Scientist: One phenylalanine in a helix of the target is surrounded by binder side chains. The target is a peptidase S24/S26A/S26B/S26C domain-containing protein from Ruthenibacterium lactatiformans.

Target: MSEQKKWEDSFTRTMNLEMNSVTARADFLIPVDKSLEPFYSVDDIIMIQSQPDVFEGEQGMFLIDGKPFVKIRRKDHLESLQPHIPPVPLGPNVVCKGKVIGVVAPEWIESELKPLSTSGDEK

Starting minibinder: SLEEMLRERERMLRELERAARRAVREDSEESWTEYMDLFFDVADLNRRIYRERRRRRREEEEEEGEEEEEEEEEEGLVARVPVLPLFFQ

Here is the predicted structure of the unmutated complex.
């Protein structure tokens, strides 16, 4: 019960980062899991800048049939970060939502994840 | 106004939470699409709120006659960034 509640609550969280020229471009974050190894380590948090396209060779966040994926843009398909996963052909079911612009440096993290409705950012 | 944007964010966060619970429970294309649309709407509203706060701070400093670089002012502020905790292979 508490594990299921904790999981569901994770979908409404934020992270407070030190403001700098990189974090100012981050529109949302994705915590890495083992499916993104060896490109990333578990516990890494990647930053996504919202944009409608990425160039060939860049990593992006894509919706495929409404579900979120992190993949590499190629000329006519999306390539998985894991070598055994088949490529996804580009088509109307594939929508780019942003570009991976880097990994959060641990020293930038000012507070742990918080629900979006709680914050000291109001004035 | 900033106050209107903050109230709008509160409403959207309640909707986002409901959509997240539905997406996890139902695990369907429709439910995930609804969640993701709301997630991006919240992220966009967060950007608008951030820009408005930065604009107001800049105006206050101009009234006080201070010169400023926006990046230096921003080092004392926090980037509050939404987290998308799940993705697929």
């Amino acid at each position: 019960m508490s594990e299921q509640k904790k999981w569901e609550d994770s979908f409404t969280r934020t992270m407070n980062l030190e403001m700098n020229s990189v974090t100012a471009r981050a529109d949302f974050l994705i915590p890495v899991d083992k499916s993104l190894e060896p490109f990333y380590s578990v516990d890494d948090i990647i930053m996504i800048q919202s944009q409608p396209d990425v160039f060939e060779g860049e990593q992006g966040m894509f919706l495929i049939d409404g579900k979120p994926f992190v993949k590499i843009r190629r000329k006519d398909h999306l390539e998985s970060l894991q070598p055994h996963i088949p490529p996804v052909p580009l088509g109307p079911n594939v929508v780019c939502k942003g570009k991976v612009i880097g990994v959060v440096a641990p020293e930038w993290i000012e507070s742990e994840l918080k629900p979006l409705s709680t914050s000291g950012d109001e004035k | 106004s900033l106050e209107e944007m903050l109230r709008e964010r509160e409403r959207m966060l309640r909707e986002l939470e409901r959509a997240a619970r539905r997406a996890v429970r139902e695990d369907s294309e429709e439910s995930w699409t609804e969640y993701m649309d709301l997630f991006f709407d919240v992220a966009d509203l967060n950007r608008r709120i951030y820009r408005e706060r930065r604009r107001r701070r800049r105006e206050e400093e101009e009234e006080e006659g201070e010169e400023e670089e926006e990046e230096e002012e921003e080092e004392g502020l926090v980037a509050r960034v939404p987290v998308l905790p799940l993705f697929f292979q």

How is that residue held?

Colleague: It is target F11, and both binder helices and a loop gather around it. Nearby, a binder strand pairs with the target's backbone. All structures and outcomes here are computed, with no experimental confirmation.

Scientist: The first trial changes the binder by V78I. What happens?

Colleague: Predicted binding is stronger, and this becomes the baseline. Like valine, isoleucine rests against target N16 and E110 from the binder's strand. Its extra carbon may fit a little better, though it finds no new partner.

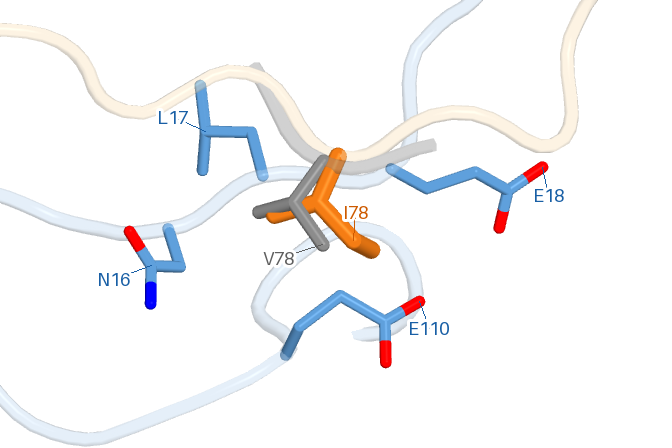
V78I beside target N16, L17, E18 and E110, with the old side chain gray, the new orange and the target blue. Each close-up shows one of several predicted models, with close polar atoms joined by dashes; the text goes by what most predictions agree on, which may be fewer bonds.

Scientist: What about R47A/R53L in the second helix?

Colleague: The pair is predicted to be harmless but brings no gain, so the baseline stays. The arginines lose their salt bridges to target D27 and E122, which suggests those bridges are dispensable.

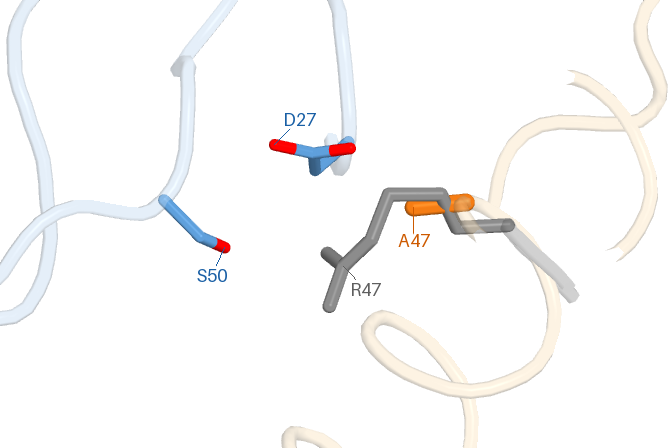
R47A with target D27 and S50.

Scientist: And M36G/E75Y?

Colleague: Predicted binding is far weaker. Glycine gives up methionine's light contact with target M61, L63 and P68, and may loosen the second helix. The loop tyrosine only grazes target M19. Either change could be responsible.

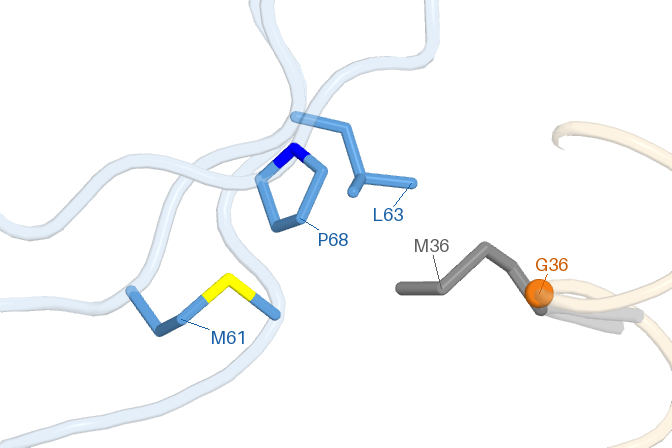
M36G with target M61, L63 and P68.

Scientist: How does E75L do alone?

Colleague: It is predicted to be harmful. Neither side chain holds a steady contact with the target, so direct contacts don't explain the loss.

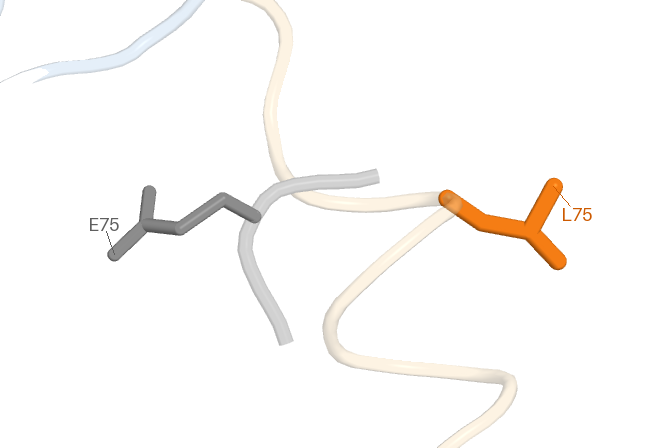
E75L, with the old binder laid onto the new pose and no target residue close enough to draw.

Scientist: What comes of L13Y/I78M?

Colleague: Together they are predicted to be helpful, and both enter the baseline. In the first helix, tyrosine keeps leucine's contact with target L116. The flexible methionine adds target L17, E18 and K123, including a backbone hydrogen bond to K123. The credit can't be divided.

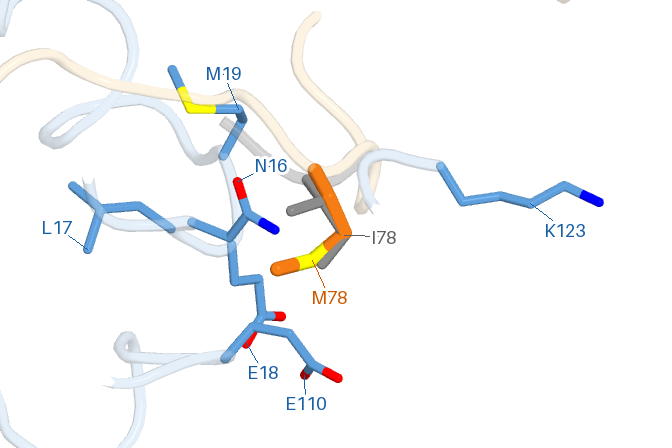
I78M with target N16, L17, E18, M19, E110 and K123.

Scientist: Next, V81I/P82L in the strand?

Colleague: Predicted binding is about the same, so neither is kept. Position 81 still sits against target L17, F28 and L29, and the backbone bonds to target M15 and L29 survive. The strand pairing seems to accommodate both side chains.

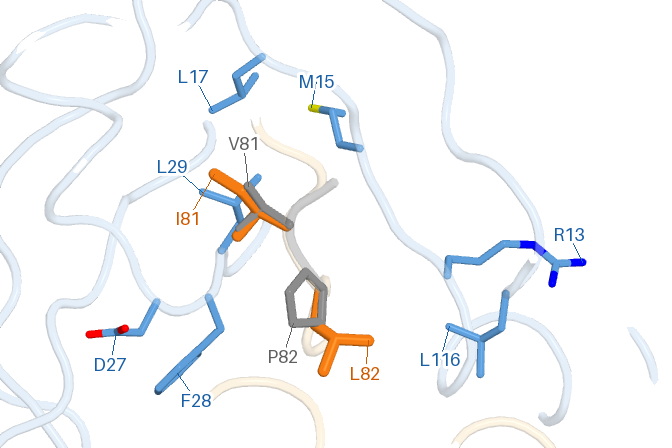
V81I/P82L with target R13, M15, L17, D27, F28, L29 and L116.

Scientist: And E10Q/E17Q/R47W?

Colleague: These are predicted to be harmless, with no reason to adopt them. Binder Q10 loses a faint contact with target S119, while Q17 stays on target T12. Tryptophan trades the salt bridge with target D27 for a hydrogen bond and packing against target M19, A24 and D27, perhaps an even exchange.

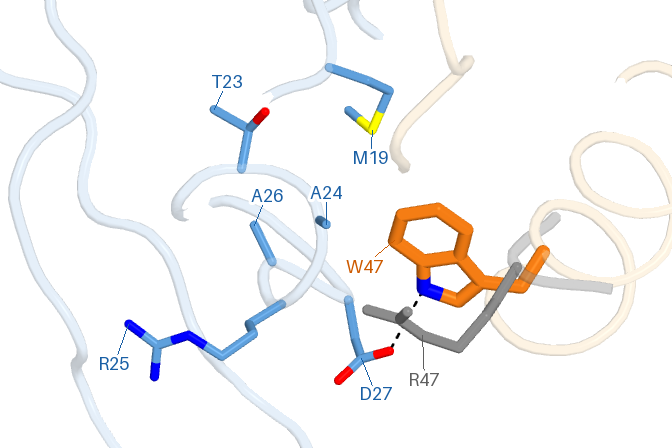
R47W with target M19, T23, A24, R25, A26 and D27.

Scientist: What does E10D/L84M do?

Colleague: It weakens predicted binding. Aspartate loses only that faint touch on target S119. Just past the strand, methionine keeps the backbone bond to target L29 but shifts from target F28 toward M61. Branched leucine may suit this hydrophobic patch better, though the change isn't isolated.

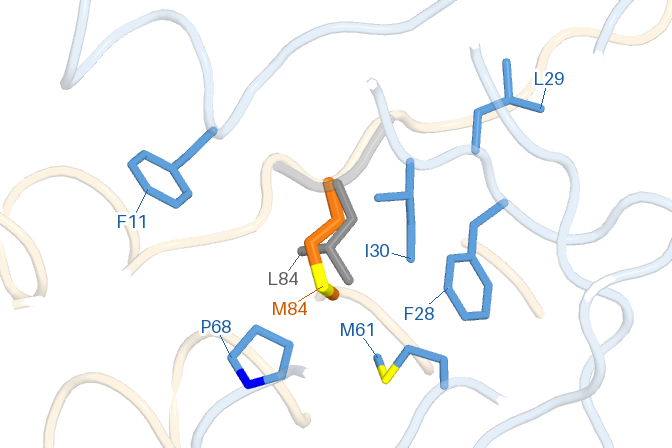
L84M with target F11, F28, L29, I30, M61 and P68.

Scientist: How about A20G in the first helix?

Colleague: Predicted binding hardly moves, and the baseline stands. Alanine only brushes target E8, F11 and T12, and glycine still brushes F11, so the methyl group apparently contributes little.

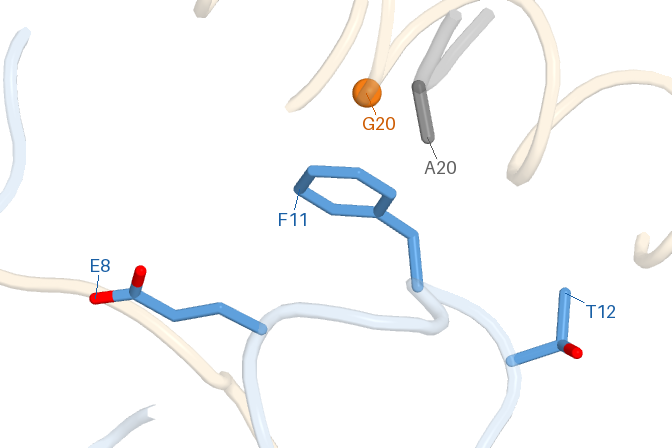
A20G with target E8, F11 and T12.

Scientist: And P82W?

Colleague: That change is predicted to be harmful. Tryptophan keeps the backbone bond to target L29 and adds contacts with target T14 and L116, but binder L16 loses its hold on L116. Since leucine is tolerated at 82, the large ring may be crowding its neighbours.

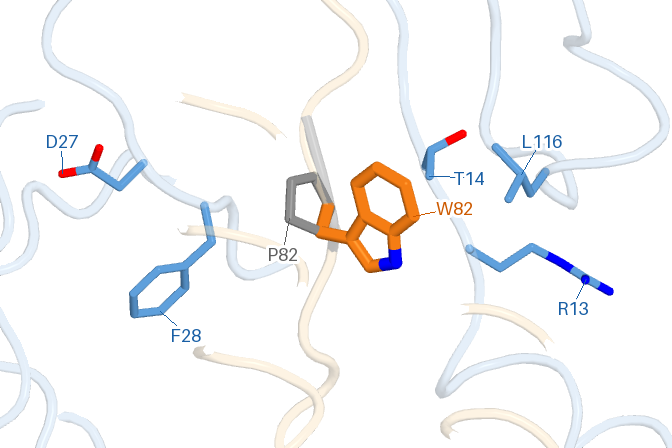
P82W with target R13, T14, D27, F28 and L116.

Scientist: What about Y13L/E29K/Y50F?

Colleague: Predicted binding is weaker. Leucine touches target T12 and L116, phenylalanine stays on target M19, and lysine removes a like-charge pairing with target D65. That all looks reasonable, so these contacts leave the loss unexplained.

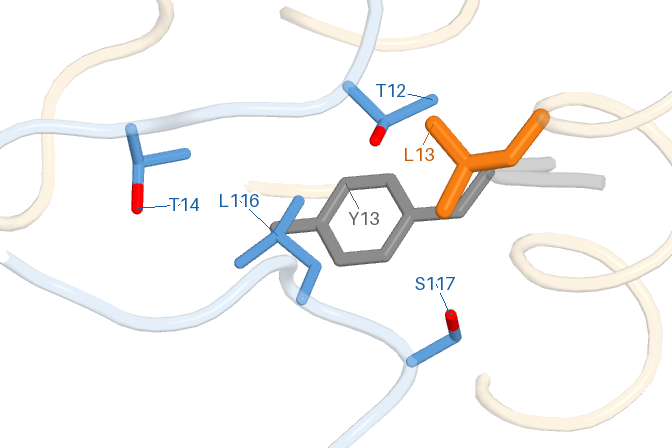
Y13L with target T12, T14, L116 and S117.

Scientist: And E10D/E29P?

Colleague: This pair is predicted to be harmless, and the baseline holds. Aspartate makes no steady contact, and proline, near the start of the second helix, just skims target D65 and G66. With E10D tolerated here, L84M becomes the likelier cause of the earlier loss.

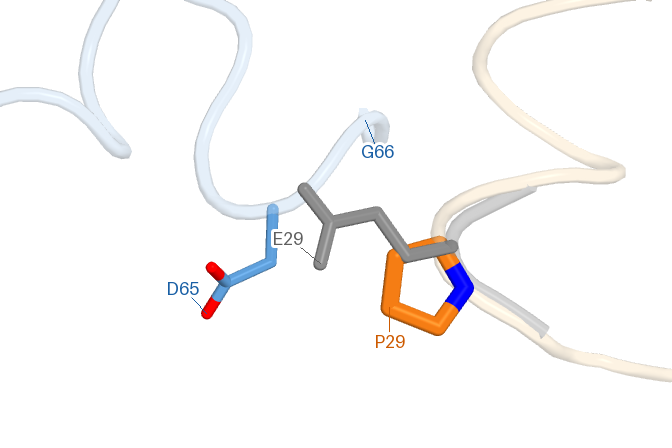
E29P with target D65 and G66.

Scientist: How does F40Y/A43G/F87R fare?

Colleague: Predicted binding is much weaker. Position 40 leaves target F28, M61 and K97 for S50 and Q51. In the end loop, arginine keeps target W7 but loses F11, K67 and P68. Glycine still grazes target D27, though it may destabilize the helix. More polar groups probably suit these hydrophobic surfaces poorly, but no single change can be blamed.

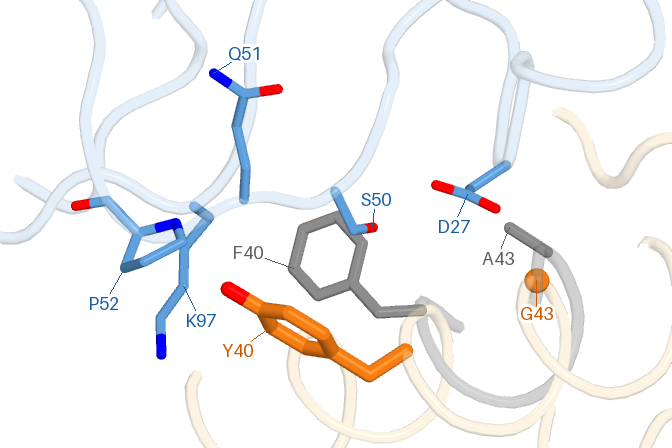
F40Y/A43G with target D27, S50, Q51, P52 and K97, the old binder laid onto the new pose.

Scientist: What happens with L77I/M78I/P82L?

Colleague: The combination is predicted to be helpful and becomes the baseline. Binder I77 adds packing on target M19 to its backbone bond, I78 draws back to target N16 and E110, and L82 keeps the bond to target L29. Isoleucine favors extended backbones, which may help, but the gain belongs to the set.

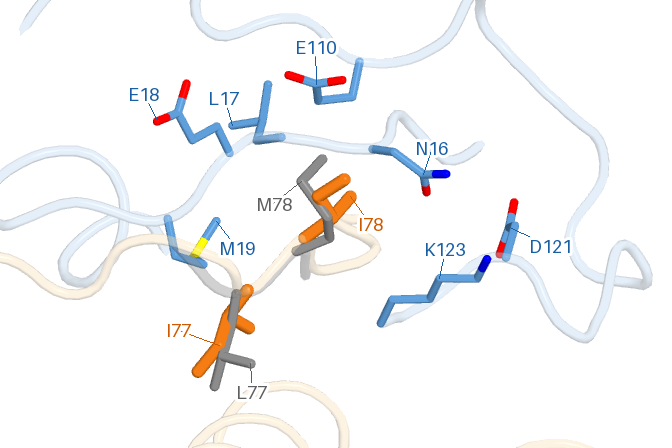
M78I and L77I with target N16, L17, E18, M19, E110, D121 and K123.

Scientist: And E29V/E68K?

Colleague: Predicted binding is essentially unchanged, so they aren't carried forward. Valine touches target D65 without the like charge, and loop position 68 stays clear of the target. Again, removing that apparent repulsion brings no evident benefit.

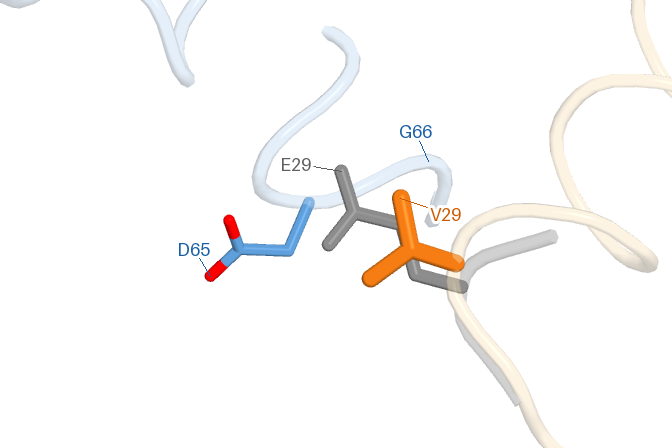
E29V with target D65 and G66.

Scientist: What about I78V?

Colleague: It is predicted to be harmless, leaving the baseline in place. Valine keeps target N16 and E110 and adds a backbone bond to target K123. Isoleucine's earlier advantage seems to depend on the surrounding sequence.

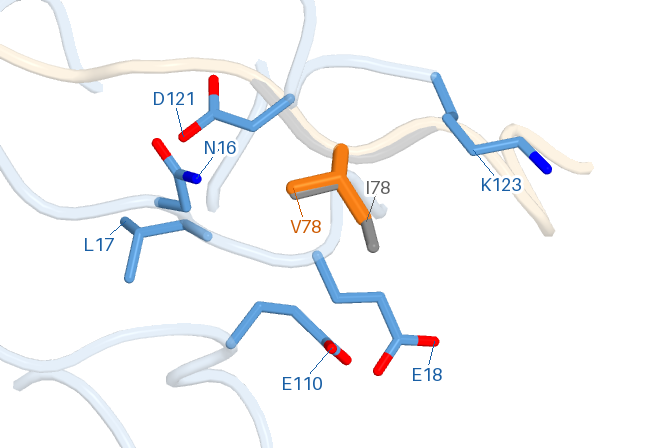
I78V with target N16, L17, E18, E110, D121 and K123.

Scientist: And Y13R/R57F/F87W?

Colleague: Predicted binding is far weaker. Arginine still meets target L116, and tryptophan keeps target W7, F11, K67 and P68, while F57 loses a hydrogen bond to target K123's backbone. Binder D27 and W32 also lose target K67, perhaps displaced by the larger ring, though the cause isn't isolated.

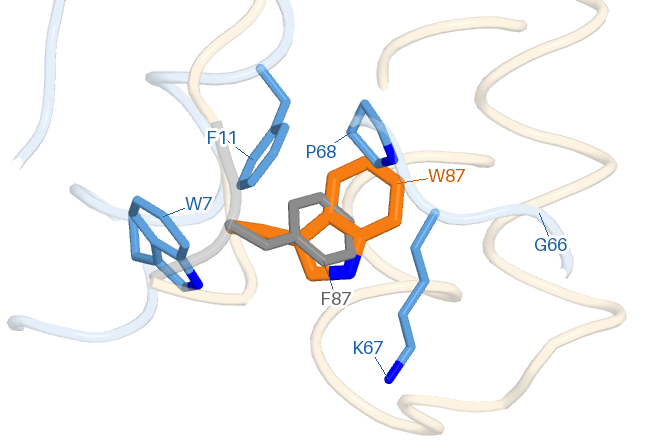
F87W with target W7, F11, G66, K67 and P68.

Scientist: Which design is best overall?

Colleague: The one carrying L13Y/L77I/V78I/P82L. Its modelled interface is confident, and predicted binding is far stronger than at the start.

Final binder: SLEEMLRERERMYRELERAARRAVREDSEESWTEYMDLFFDVADLNRRIYRERRRRRREEEEEEGEEEEEEEEEEGIIARVLVLPLFFQ

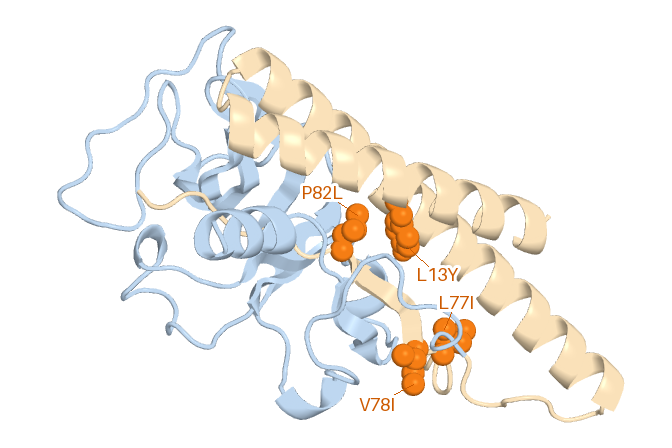
The final complex, with the target pale blue, the binder pale orange and side chains that differ from the start as orange spheres.

Scientist: So what does this target want from a binder?

Colleague: The predictions favor backbone pairing from binder positions 77 to 84 with target R13, M15, L17, M19 and L29, using aliphatic side chains at 77, 78, 81 and 82. They also favor hydrophobic cover: binder V24, W32, Y35 and F87 around target F11, binder F39, F40 and L84 on target F28, and binder M36 on target L63 and P68. Several of these are never varied, so their importance is inferred from contacts.

Binder Y13 and E75 look worth keeping, while the salt bridges from 47 and 53 appear optional. The predictions argue against tryptophan at 82 and leucine at 75. On evidence from combined changes only, they also argue against glycine at 36, methionine at 84 and replacing the phenylalanines at 40 and 87.